Side-chain changes in a minibinder against bacterial thymidylate kinase

Our target is bacterial thymidylate kinase: MLAGKFIVFEGIDGAGKTTQMELLAGFFKRKGMPVLCTREPGGTRIGGRLRNLLLDPACHDINHRTEAILYAADRAQHVYEIIRPALDRGITVLCDRFVYSTLAYQGWGRGMDMALLLQLNELATGGLLPDAVVLLDIAVPEGMRRVMGQRSPDRLEGEKHVFFRRVREGYLDQAARRPDIFQVIRGDGTVEEVHRKIIEALGEL

We start from this minibinder: MKEKAKKKFKKFMEKLFGEFGLTDEELDKIFDKAYDKYMELIEGEPLERYFDMFVLFAFAVGFEYIKKNYGY

Folding the sequences together gives this model.
């Protein structure tokens, strides 16, 4: 039988990725499909521990580029140990975030060198591509409300709004460049409405 | 596996950070430091099980070295 399907969920924080991934997993399970749900970062036992190897006993922040490289290392192990083996056994993999988060958050959000990020992703994945990317798109103020609740606006929230706007723009740019794999779904309906749209968008996968 | 990983590490460092002109001795030192730390982490498991993750970890060690020694 054919290899399993690899489906990635992307979107800014608050977009509903966890809820929708669980619903889709349930849908596939009721149809008799073997399904594995996973996430990045932290999909393997060892990947998350790499940061501690770099920390100096003296307190200081890790550079954003160093952090991006460590995320790529975590991804490499996740692909090798979890994703590819599951796909090879015909198990469908639903993954919360993948290479597209790196480009959106580190590239567009932080302004990091896209050439570096693309090389890191290629090394980490060995060219593995998902069958579909479900991009849950919501307005930045709505996403922030879902994560932060009904907190009063302040200067810190304004700075985060600009960052998340860049991240959202980065996701939409990626979707425009690869409409063959991206399914852009508005996340502003009811949970059930969004779930139905995701199923329709994935079609006959 | 160690020598294969070292070759891949050096190629990647040259491709992306060659402008800093790291010597082969510097690259060897960076790699060996990363290797020693990493072998402790994987607790005796074979390197080939963690090959690409290790190469990327060594690259992170290399960038920390550049940041520290070249003012990046």
């Amino acid at each position: 039988m054919l290899a399993g399907k690899f489906i990635v969920f992307e979107g800014i924080d608050g977009a509903g990725k966890t809820t929708q991934m669980e619903l889709l997993a349930g849908f596939f399970k009721r149809k008799g499909m073997p399904v594995l749900c996973t996430r990045e970062p932290g999909g393997t036992r060892i990947g998350g521990r790499l940061r501690n190897l770099l920390l100096d006993p003296a307190c200081h922040d890790i550079n954003h580029r160093t952090e991006a490289i460590l995320y790529a290392a975590d991804r490499a192990q996740h692909v090798y140990e979890i994703i590819r083996p599951a796909l090879d056994r015909g198990i469908t993999v639903l993954c919360d975030r993948f290479v597209y988060s790196t480009l959106a958050y580190q590239g567009w959000g932080r302004g990091m060198d896209m050439a570096l990020l693309l090389q890191l992703n290629e090394l980490a994945t060995g060219g593995l591509l998902p069958d579909a990317v479900v991009l849950l798109d919501i307005a930045v103020p709505e996403g922030m409300r879902r994560v932060m609740g009904q907190r009063s606006p302040d200067r810190l929230e304004g700075e985060k709004h600009v960052f998340f706007r860049r991240v959202r723009e980065g996701y939409l740019d990626q979707a425009a460049r690869r409409p063959d794999i991206f399914q852009v779904i508005r996340g502003d309906g009811t949970v059930e409405e969004v779930h139905r749209k995701i199923i329709e968008a994935l079609g006959e996968l | 596996m160690k020598e294969k990983a070292k070759k891949k590490f050096k190629k990647f460092m040259e491709k992306l950070f060659g402008e800093f002109g790291l010597t082969d001795e510097e690259l060897d030192k960076i790699f060996d430091k990363a290797y020693d730390k990493y072998m402790e982490l994987i607790e005796g498991e074979p390197l080939e099980r963690y090959f690409d993750m290790f190469v990327l970890f060594a690259f992170a060690v290399g960038f920390e070295y550049i940041k520290k020694n070249y003012g990046y």

The structures and all effects on binding come from computer predictions, not measurements.

We begin with F63W, in the binder's third helix, where Phe63 rests against the target's Asn63, Arg65 and Ile69. Predicted binding is stronger, so this variant becomes the reference, the best design so far, on which we build and against which we compare. Tryptophan trades the target's Ile69 for Thr66, and reaching that residue may outweigh the accompanying loss of contact between binder Tyr72 and target Arg65.

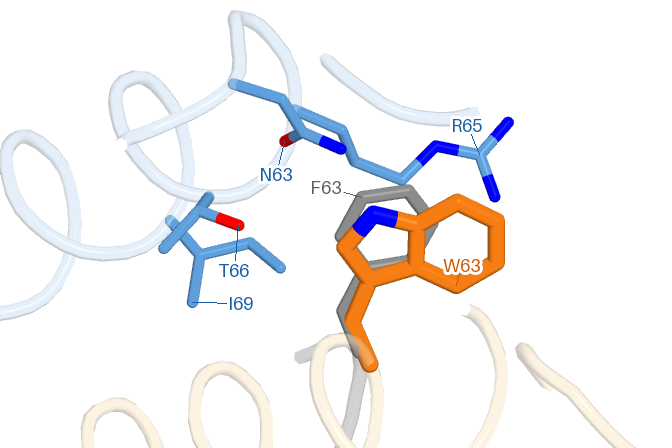
F63W, with the old side chain in gray, the new one in orange, and target Asn63, Arg65, Thr66 and Ile69 in blue. In every panel, a dashed line is a polar contact in that particular model; the description keeps to bonds found in a majority of the models.

Next is R49Q, in the same helix, where the backbone of binder Arg49 hydrogen-bonds to target Gln77. Predicted binding is about the same, and the reference stays. Glutamine keeps the bond, presumably because a backbone interaction depends little on the side chain.

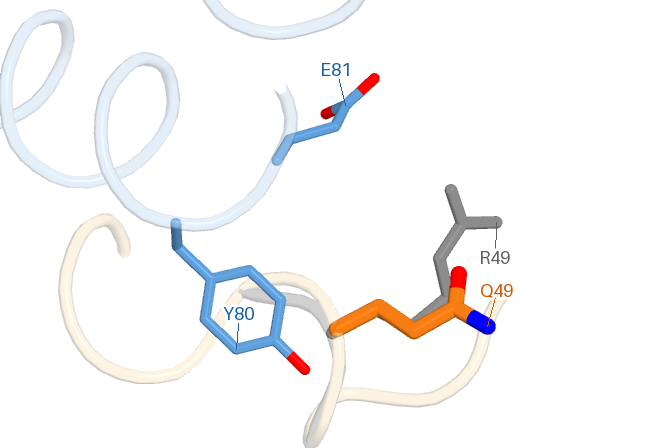
R49Q, shown with target Tyr80 and Glu81.

In the binder's second helix, Y38F removes the hydroxyl from Tyr38, which has no steady contact with the target in the reference. This change is expected to help greatly, and we carry it forward. Phe38 settles against target Leu50, while binder Phe59 shifts from target Leu123 to Ile69 and Leu120. A plain ring probably suits this greasy surface because there is no polar group to strip of water.

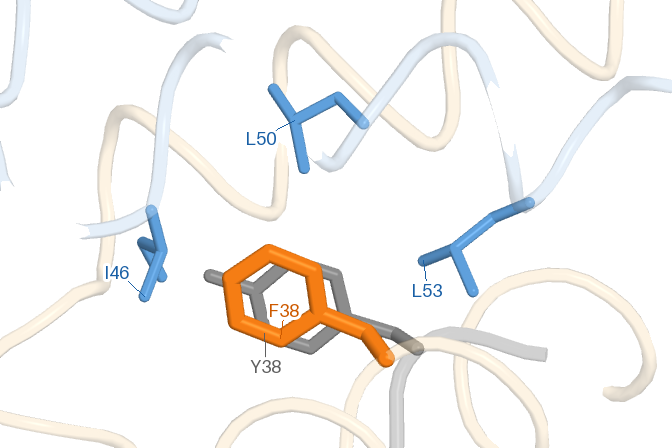
Y38F, shown with target Ile46, Leu50 and Leu53.

Now to the first helix, where F12A cuts back a binder ring that lies on target Leu123. Predicted binding is weaker, so Phe12 stays. Alanine makes no lasting contact, and its methyl group is likely too short to cover the leucine.

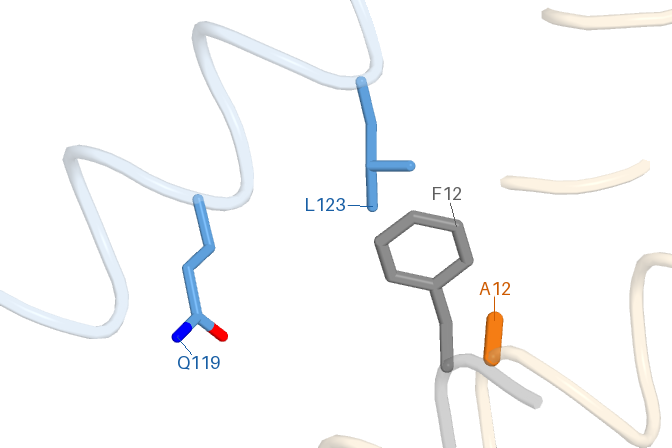
F12A, shown with target Gln119 and Leu123.

K68R swaps one positive side chain for another late in the third helix, where binder Lys68 has no regular partner on the target. The expected effect is neutral, and we keep lysine. Arginine only grazes target Asp56, apparently without forming a useful salt bridge.

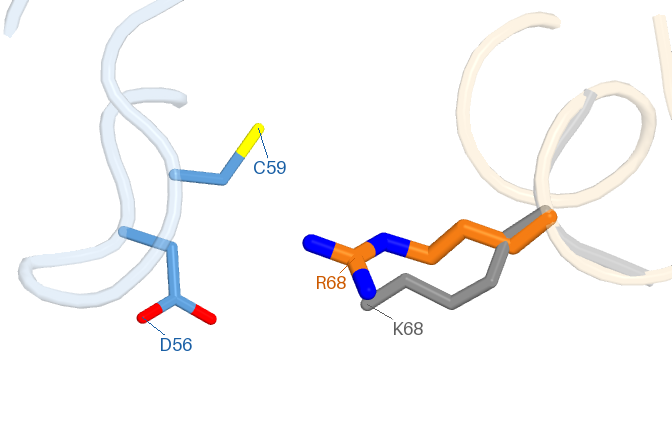
K68R, shown with target Asp56 and Cys59.

The next step, K15E, reverses a charge in the first helix. Binder Lys15 lies along target Gln119 and hydrogen-bonds to it. The change is expected to hurt, and we set it aside. Glutamate hardly reaches that glutamine, perhaps because it is shorter and cannot donate a hydrogen bond as lysine does.

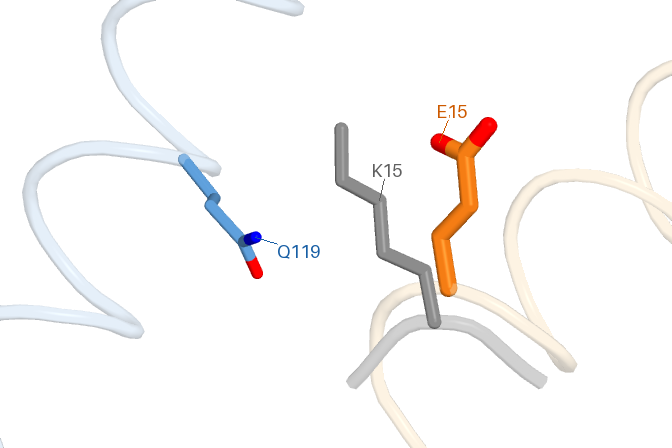
K15E, shown with target Gln119.

With F57I we come to the middle of the third helix, where binder Phe57 nestles among the target's Leu50, Leu53 and Leu54. Predicted binding is far weaker, and the ring stays. Isoleucine merely brushes target Ala73. Binder Phe38 also loses target Leu50, and binder Leu41 loses target Leu53. So being hydrophobic seems insufficient here: the broad ring probably both spans the leucines and supports its neighbours' packing.

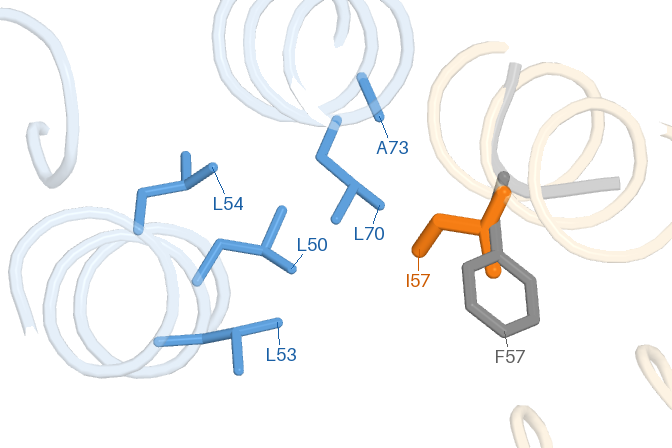
F57I, shown with target Leu50, Leu53, Leu54, Leu70 and Ala73.

W63F restores the starting residue, now with Phe38 present in the binder. In this reference, Trp63 hydrogen-bonds to target Asn63 and leans on target Arg65 and Thr66. The reversal is expected to hurt, so we retain tryptophan. Phenylalanine touches the target's Asn63 and Arg65 but gives up the hydrogen bond and Thr66, which suggests that this polar patch wants more than a bare ring.

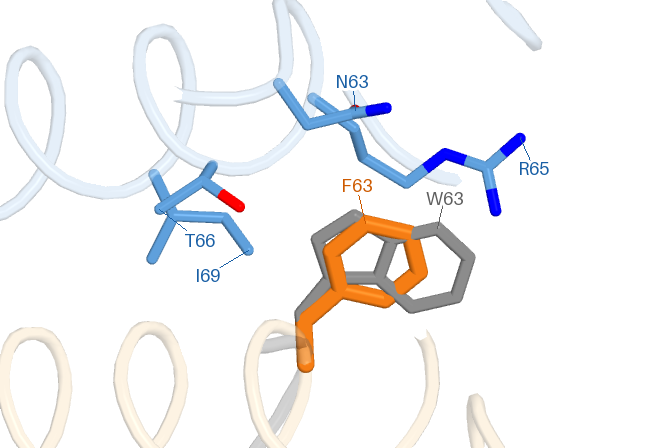
W63F, shown with target Asn63, Arg65, Thr66 and Ile69.

D52I puts a hydrophobic residue in place of the binder's third-helix Asp52, which only skims target Ala76 and Leu123. Predicted binding hardly moves, and the reference stands. Isoleucine does sit more snugly against both residues, so the contacts alone don't explain why nothing is gained.

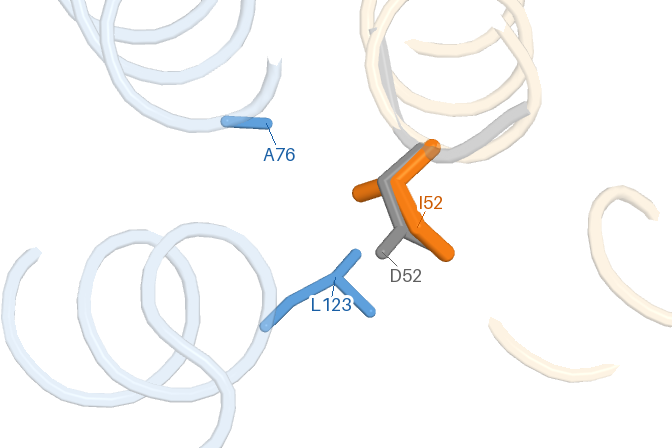
D52I, shown with target Ala76 and Leu123.

Further along that helix, A60G removes the methyl group that binder Ala60 tucks against target Ile69 and Leu70. The result is weaker predicted binding, and we keep alanine. Glycine makes only glancing contact with target Leu54 and Ile69, although binder Trp63 gains a hydrogen bond to target Thr66. The likely costs are a small gap in the interface and a more flexible helix.

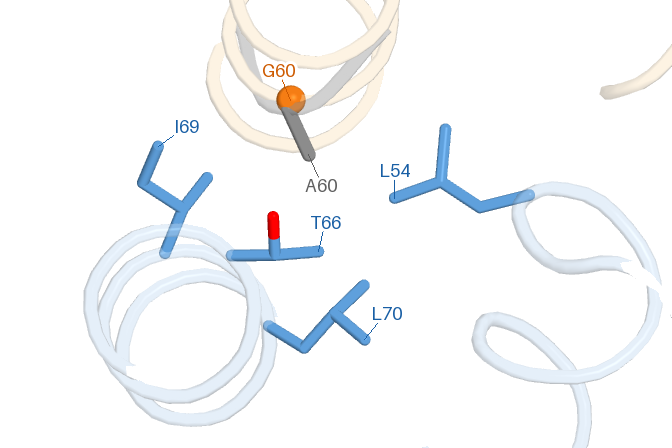
A60G, shown with target Leu54, Thr66, Ile69 and Leu70.

Next door, F59L shrinks binder Phe59, whose ring presses on target Ile69 and Leu120. Predicted binding is stronger, and this becomes the reference. Yet leucine only lightly touches target Ile69 and Leu123, so its contacts don't account for the gain. One possibility is that a smaller side chain relieves crowding.

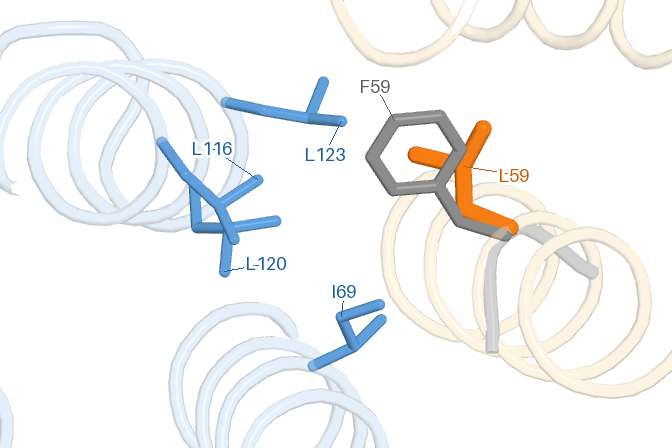
F59L, shown with target Ile69, Leu116, Leu120 and Leu123.

We return to binder position 63 with W63Q. Tryptophan now hydrogen-bonds to the target's Asn63 and covers its Arg65, Thr66 and Ile69. Predicted binding is essentially unchanged, so Trp63 remains. Glutamine contacts target Asn63, Arg65 and Thr66, with a hydrogen bond to the arginine. Binder Tyr72 also bonds to that arginine again, and binder Glu64 bonds to the backbone of target Asn63. These polar links may make up for the missing ring.

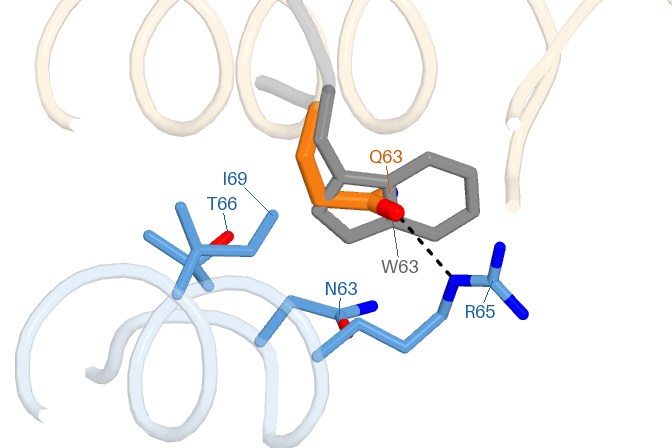
W63Q, shown with target Asn63, Arg65, Thr66 and Ile69.

M53I introduces a branched side chain in the third helix, where binder Met53 reaches between the target's Ile46, Leu50, Ala73 and Gln77. This is expected to hurt badly, and methionine stays. Isoleucine meets the same residues, and binder Phe38 even gains target Ile46, so lost partners are not the explanation. Perhaps the site needs a slender, flexible chain.

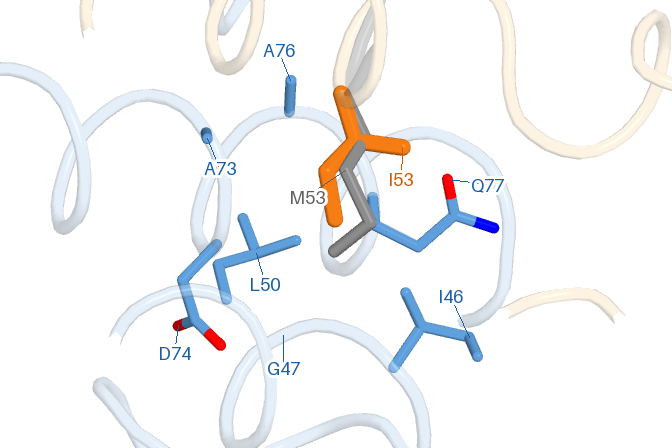
M53I, shown with target Ile46, Leu50, Ala73, Gln77 and their neighbours.

K67E reverses the charge of binder Lys67, which rests on target Asn63 near the end of the third helix. We see no real difference in predicted binding and leave the reference alone. Glutamate keeps the contact and adds a hydrogen bond, which may be worth little if water could supply one just as well.

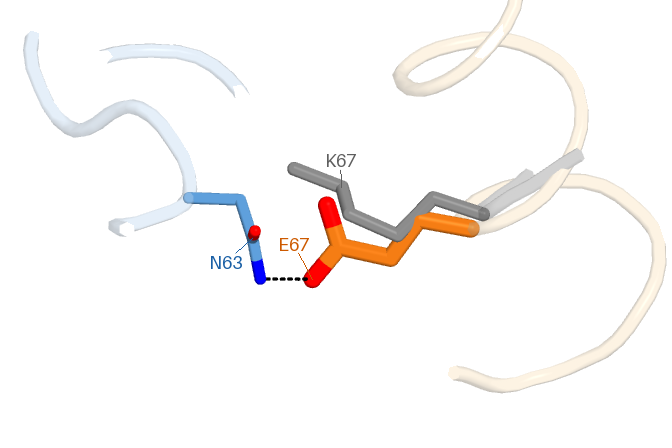
K67E, shown with target Asn63.

With M53L, leucine replaces the binder methionine that sits among target Ile46, Leu50, Ala73 and Gln77. Predicted binding is much weaker, so we hold on to Met53. Those partners all persist, and binder Lys8 picks up target Leu123, so again the contacts don't explain the loss. Leucine and isoleucine branch at different carbons, and their similar outcomes suggest that either branch fits poorly.

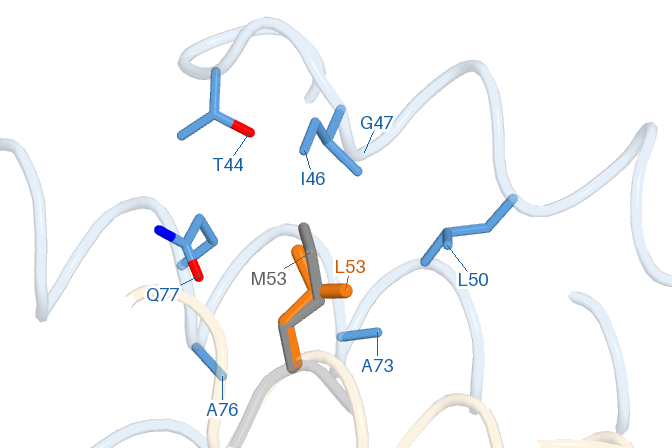
M53L, shown with target Ile46, Leu50, Ala73, Gln77 and nearby residues.

K67N places a short, neutral amide where binder Lys67 meets target Asn63. It is expected neither to help nor to hurt, and lysine stays. Asparagine scarcely reaches its partner, which suggests that this contact contributes little.

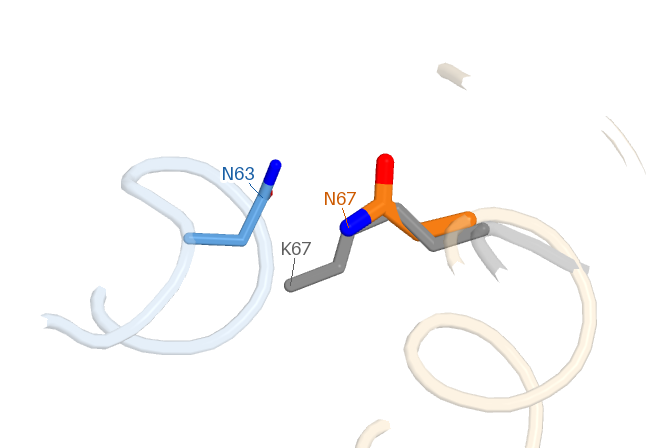
K67N, shown with target Asn63.

The best design overall carries Y38F, F59L and F63W, and its predicted binding is far stronger than that of the start, with a confidently modelled interface. Here is its sequence: MKEKAKKKFKKFMEKLFGEFGLTDEELDKIFDKAYDKFMELIEGEPLERYFDMFVLFALAVGWEYIKKNYGY

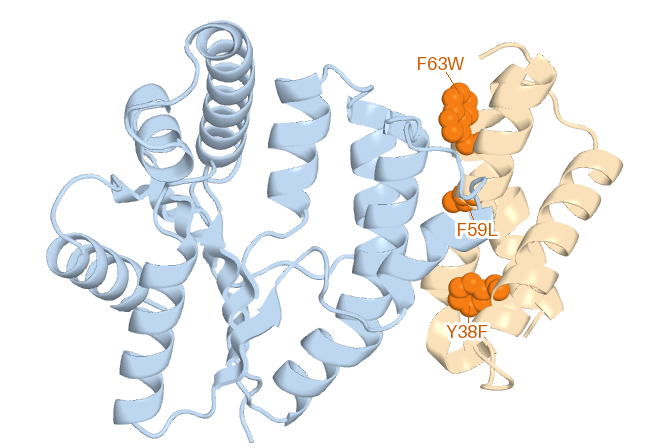
The whole final complex, with the target in pale blue, the binder in pale orange, and the side chains changed by Y38F, F59L and F63W as orange spheres.

So what does this target want? The predictions favor a hydrophobic core of closely matched shapes: on the binder, unbranched Met53 between target Ile46, Leu50, Ala73 and Gln77, the ring of Phe57 across target Leu50 and Leu53, and Phe38 against target Leu50. Around that core they favor binder Phe12 on target Leu123, binder Ala60 against target Ile69 and Leu70, binder Lys15 bonding to target Gln119, and leucine over phenylalanine at binder position 59. At binder position 63, tryptophan and glutamine do about equally well, and both can reach target Thr66 and make hydrogen bonds.

Binder positions 49, 52, 67 and 68 tolerate the changes tried. What the predictions tell us to avoid in the binder is a branched chain at 53, isoleucine at 57 or a hydroxyl on the ring at 38, and, less severely, trimming the side chains at 12 or 60 or placing glutamate at 15.